Mutating a nanobody against a Mycobacteroides chelonae DUF6197 family protein

The target, a DUF6197 family protein from Mycobacteroides chelonae: MSEKTVVEILEGGLDYLRKNGWRRGDFGYENPGDTCKAFALGAIYAAGEVPAGNFWGSPINIRSAVHCLNDELPSNAHGSVTYFNDAIAKRRRDVERVFARAIKKAKLDAAESATQTVEAA

The starting nanobody, numbered sequentially rather than by an antibody scheme: QVQLVETGGGLVQAGGSLRLSCVASGGTSSINLVGWFRQAPGKERDFVAGIFWYVGLTYYQDSVKGRFTISRDNAKNTVYLQMNSLKPEDTAVYYCKADSLDSSRPGRWLDVWGRGTLVTVSS

Structure prediction before any mutation:
Amino acid sequence: MSEKTVVEILEGGLDYLRKNGWRRGDFGYENPGDTCKAFALGAIYAAGEVPAGNFWGSPINIRSAVHCLNDELPSNAHGSVTYFNDAIAKRRRDVERVFARAIKKAKLDAAESATQTVEAA
Amino acid sequence: QVQLVETGGGLVQAGGSLRLSCVASGGTSSINLVGWFRQAPGKERDFVAGIFWYVGLTYYQDSVKGRFTISRDNAKNTVYLQMNSLKPEDTAVYYCKADSLDSSRPGRWLDVWGRGTLVTVSS
Repeated sequence: MSEKTVVEILEGGLDYLRKNGWRRGDFGYENPGDTCKAFALGAIYAAGEVPAGNFWGSPINIRSAVHCLNDELPSNAHGSVTYFNDAIAKRRRDVERVFARAIKKAKLDAAESATQTVEAA
Repeated sequence: QVQLVETGGGLVQAGGSLRLSCVASGGTSSINLVGWFRQAPGKERDFVAGIFWYVGLTYYQDSVKGRFTISRDNAKNTVYLQMNSLKPEDTAVYYCKADSLDSSRPGRWLDVWGRGTLVTVSS
């Protein structure tokens, strides 16, 4: 499997939602190649090209991407993007804003790492 | 900090049923998901089933699909594992696990384990 960065996964998830649509109450996505409406976590699995399923059994970059989303939630979402998606968000745009914040932070973190590598060399 | 306590283990004949309970206490508002794992003697802990704390989405290891059901009662801060059609190979210590925010390290996520409950399935 090619190793996607956290940024690539988050961007791919946002792109999936924009192209295929957003839903509540279900992953929507089950397997690589699906193009049905998905909730936020389903879109992350789709971007990672992995089957929906056990979060703890997912590759580290998938789990890290989900945690990046969780970190950008309002406090009433209790650090749960799945709860935010189903109980707090009113429109797809609300979920897209969480993705956008997570992408911005992940890009800053990646740029910081690249700078440290160049300086060490 | 979230704390988890499992109950409901015991001895049962093959084909029988048990229901395990995992009671959460402490910072339960920070829980994202809860799962059951099991460890047979000499084996690693293996995933069994998981449920998202607030939304009720579930997922299962293939070997237990159709036989085990995970559910939740958030009013009681409890996650259940209903185990039906039990087989001797289901014998293990069953552990509850949660993924939650670490209140001591902002922006960090923490796996919390219970102490386990023994399930023995006799042939």

All structures and effects described here were computed, not measured, and remain unverified predictions.

The first variant was Y54→R in CDR2, where the tyrosine lay against the target's H78, S80 and Y83. It was predicted to diminish binding, and the starting design remained the reference. No reliable pose emerged, but a flexible, charged arginine was probably a poor substitute for a ring on this patch.

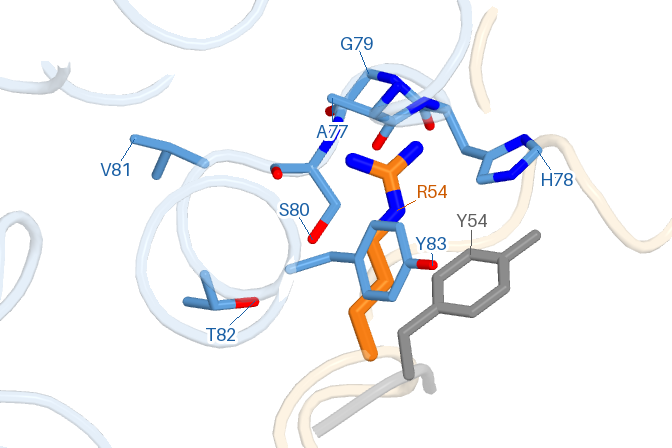
Y54→R overlaid on the earlier pose near target H78, S80 and Y83, with the old side chain gray, the new one orange and target residues blue. Dashes in these pictures mark polar contacts in a single prediction; a bond that most other predictions lack is treated as absent in the text.

F52→I + Y59→S changed two other CDR2 rings, the first touching target L41 and T82, the second target G53 and N54. The pair was predicted to be severely damaging and was dropped. The model could not place this variant with confidence. Lost aromatic surface is a plausible cause, though neither mutation can be singled out.

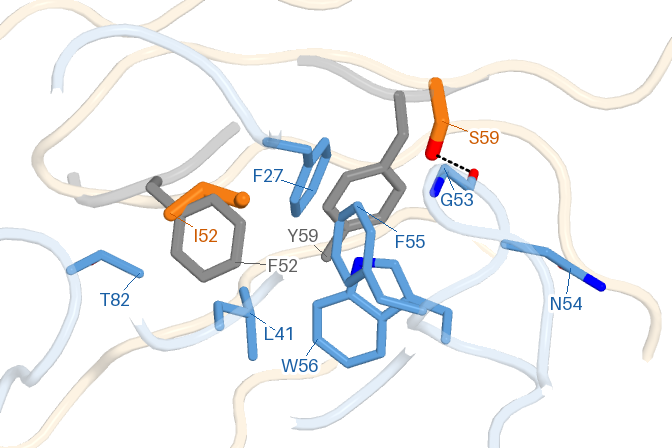
F52→I + Y59→S with target L41, G53, N54 and T82.

In CDR1, L33→A shortened a leucine resting on the target's F55 and W56. This was predicted to boost binding and became the reference. Alanine kept both contacts, while the binder's F52 gained target F55 and its Y59 reached target F27 and A52. The smaller side chain may have let neighbouring rings settle closer.

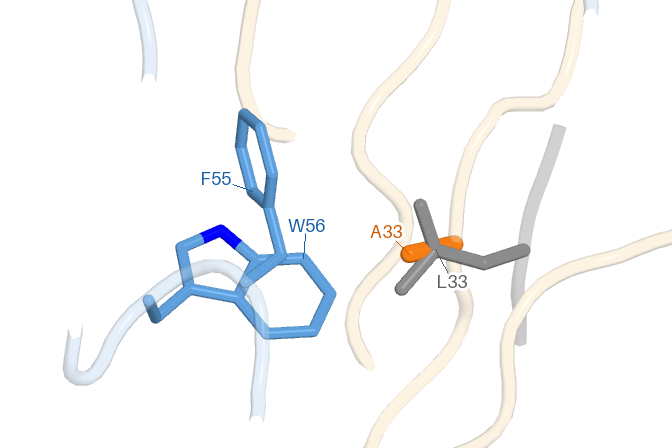
L33→A beside target F55 and W56.

L101→N altered a CDR3 leucine that only grazed target D71. Predicted to be advantageous, it was carried forward. Asparagine made just as little contact, so the contacts do not explain the gain, although an amide may suit an exposed position near an acid better than a hydrocarbon does.

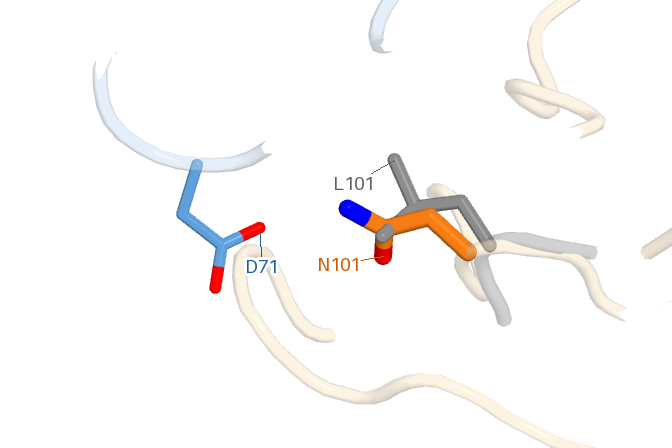
L101→N near target D71.

Next came F52→H + N101→K, at the ring touching target L41 and F55 and the asparagine skirting target D71. Binding was predicted to diminish, and the reference stood. Histidine kept the packing and hydrogen-bonded to target Y45, and lysine formed a salt bridge with D71. However, the binder's D111 lost its hydrogen bond to target W56, and its F47 and Y59 each lost a contact. The new polar pairs apparently did not repay these losses or the cost of shedding water.

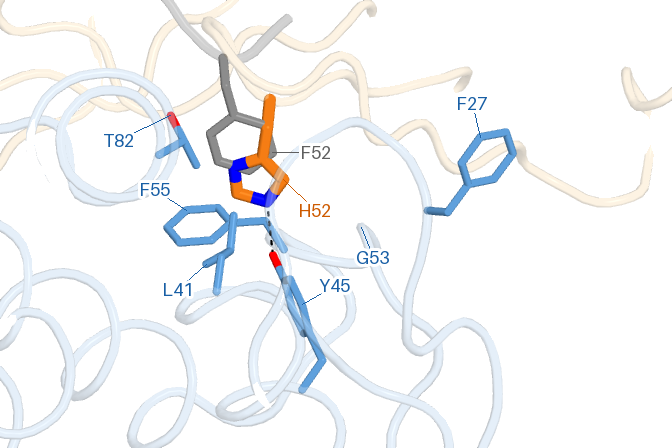
F52→H with target L41, Y45 and F55.

Y59→F removed the hydroxyl from a CDR2 ring lying on target F27, G53 and N54. The change was predicted to be tolerated, without a gain, and was not kept. Phenylalanine traded F27 for target F55 and W56, suggesting that the hydroxyl was dispensable.

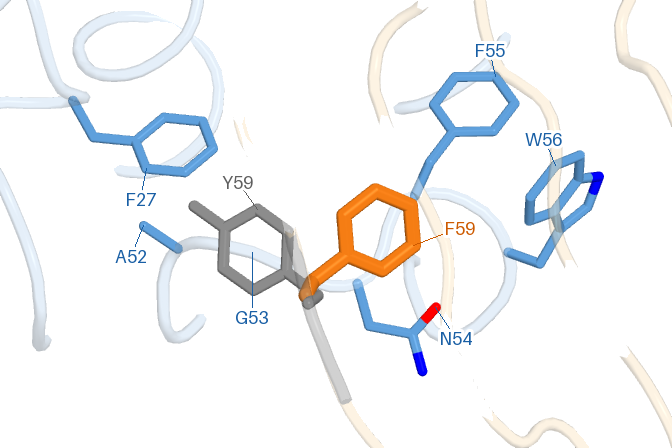
Y59→F among target F27, G53, N54, F55 and W56.

D99→L replaced a CDR3 aspartate that touched target F55 and W56 and hydrogen-bonded to target H67. It was predicted to be damaging and was set aside. Leucine retained the two aromatic contacts but lost H67, and the pose shifted. Despite its greasy neighbours, this position seemed to need a polar partner for the histidine.

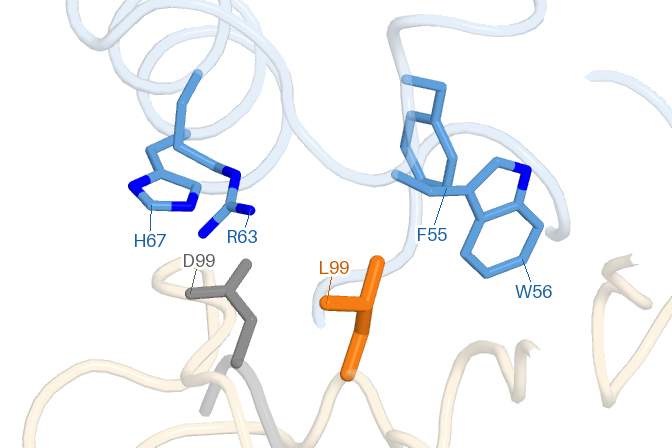
D99→L with target F55, W56, R63 and H67.

S100→A + W109→F combined two CDR3 mutations. The serine had no stable contact, whereas the tryptophan packed against target H67 and N70 and hydrogen-bonded to target D71. Together they were predicted to boost binding, giving a new reference. The nanobody shifted, with F109 lying along the target helix at I60, R63, S64 and H67, and A100 just brushing H67. In this pose the binder's D99 and D111 formed salt bridges with R63, and its N101 made several hydrogen bonds. The smaller ring may have allowed this reseating, but neither mutation was tested alone.

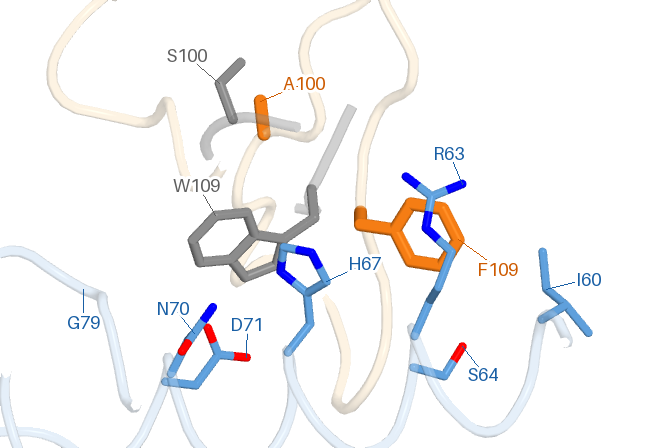
S100→A + W109→F with target I60, R63, S64, H67, N70 and D71.

In L57→S + N101→L, the CDR2 leucine had touched target F39, and the asparagine had hydrogen-bonded to target H67, N70 and the G79 backbone. The combination was predicted to diminish binding sharply and was discarded. Serine touched target F27 instead of F39, while L101 kept the asparagine's neighbours but could not hydrogen-bond to them. That agrees with the earlier preference for asparagine, although the lost packing at 57 could also have contributed.

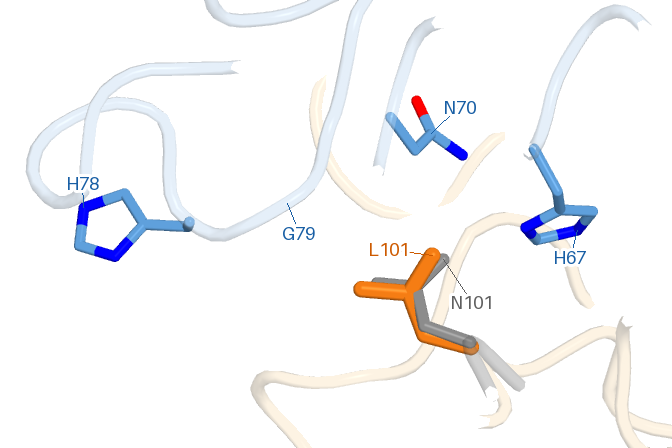
N101→L beside target H67, N70 and G79.

A33→G removed the methyl group that touched target W56. Predicted binding was essentially unchanged, so alanine stayed. The glycine backbone hydrogen-bonded to W56, while the binder's N32 and Y54 each gave up a contact. Gains and losses seemed to cancel, and either small residue fitted.

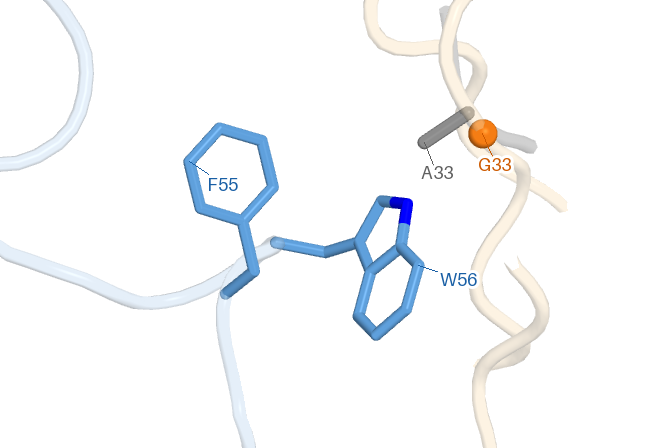
A33→G next to target F55 and W56.

D99→N neutralized the aspartate, which by now packed on target F55, hydrogen-bonded to H67 and paired with R63. This was predicted to be highly damaging and was not adopted. Asparagine preserved the H67 bond but lost the salt bridge. With both leucine and a nearly isosteric amide faring poorly, the negative charge itself probably mattered.

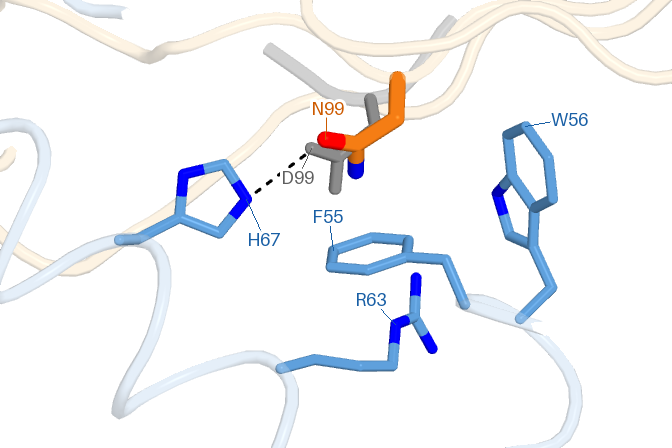
D99→N with target F55, W56, R63 and H67.

G35→K put a long side chain on a CDR1 glycine that was only just within reach of target W56. A steep fall in binding was predicted, and glycine was retained. There was no trustworthy pose to inspect, but lysine likely crowded the space for W56 and brought positive charge toward target R63.

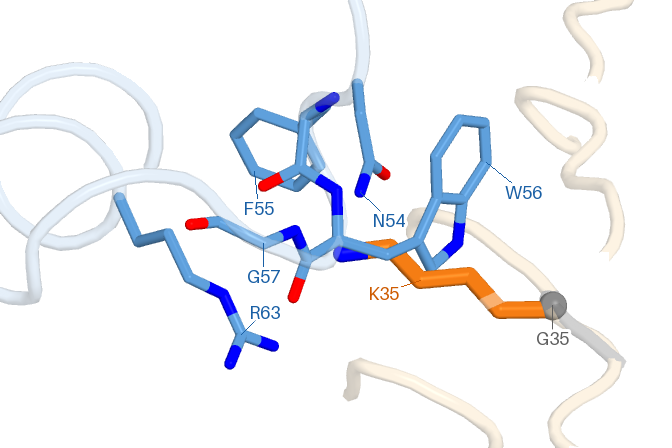
G35→K overlaid on the earlier pose near target W56 and R63.

G56→R changed a CDR2 glycine with no persistent target contact. It was predicted to be tolerated but offered no advantage, leaving the reference in place. Arginine found no partner either and presumably pointed into solvent.

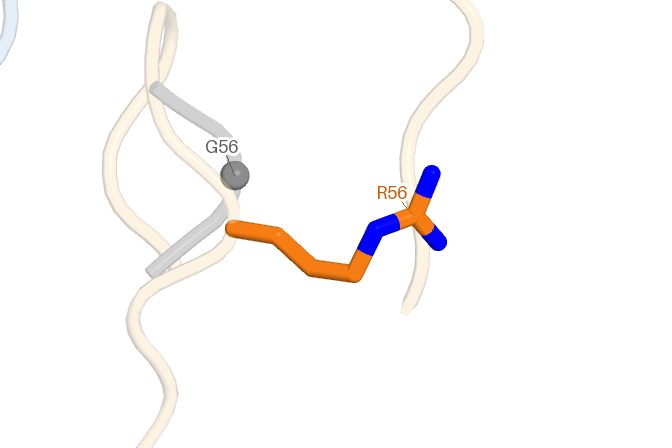
G56→R, with no target residue close enough to be drawn.

A33→R + D111→E lengthened both the alanine on target W56 and the CDR3 aspartate paired with target R63. The variant was predicted to be strongly damaging and was abandoned. Glutamate kept the salt bridge, while arginine packed on target F55 and W56 but placed its charge near R63. Crowding and repulsion at 33 would fit the preference for small residues there, though the glutamate may have shared the blame.

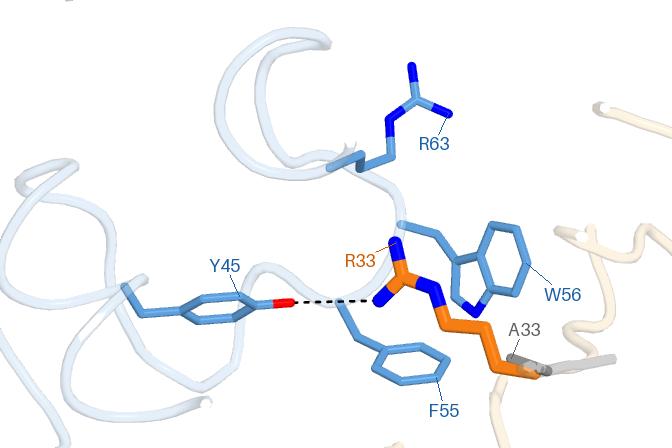
A33→R with target Y45, F55, W56 and R63.

V55→H replaced a CDR2 valine that sat against target T82, Y83 and D86. It was predicted to be advantageous and became the reference. Histidine kept all three contacts and added a hydrogen bond to D86, while the binder's N32 gained one to target N70. The imidazole probably helped by offering both a packing surface and a donor for the acid.

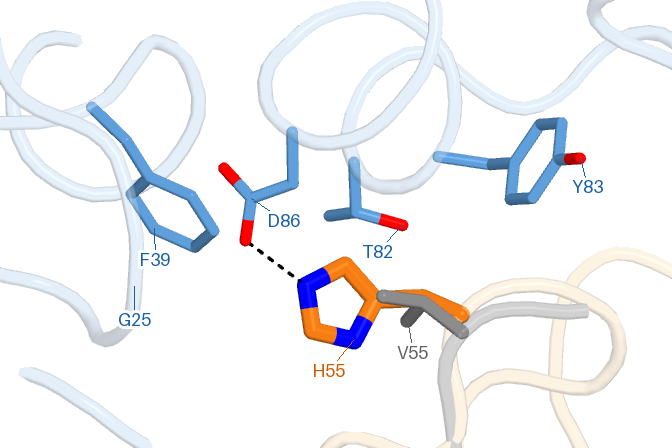
V55→H with target T82, Y83 and D86.

The best design carried L33→A + V55→H + S100→A + L101→N + W109→F. It had a confidently modelled interface and was predicted to bind far better than the starting nanobody.

Its sequence: QVQLVETGGGLVQAGGSLRLSCVASGGTSSINAVGWFRQAPGKERDFVAGIFWYHGLTYYQDSVKGRFTISRDNAKNTVYLQMNSLKPEDTAVYYCKADANDSSRPGRFLDVWGRGTLVTVSS

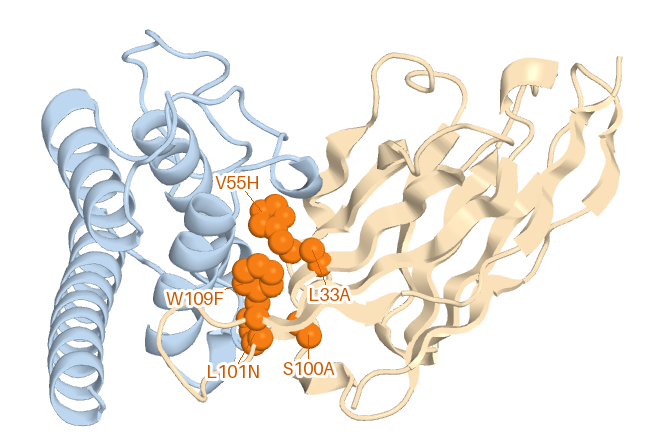
The final complex, with the target pale blue, the binder pale orange and side chains that differ from the start as orange spheres.

For this target, the predictions favor giving W56 room, with alanine or glycine at binder position 33 and glycine at 35, alongside the binder's F37, F47 and K97. In CDR2 they favor rings at 52, 54 and 59, leucine at 57 against target F27 and F39, and histidine at 55 to meet target D86. In CDR3 they favor aspartates at 99 and 111 facing target R63, asparagine at 101 for target H67, N70 and G79, and phenylalanine at 109 along the helix, with alanine at 100. The support for 52, 57, 109, 111 and 100, and for a ring at 59, comes from contacts and paired mutations and is less certain. The changes to avoid, on these predictions, are neutralizing the binder's D99, stripping its CDR2 rings, and adding bulky positive side chains near target W56 and R63.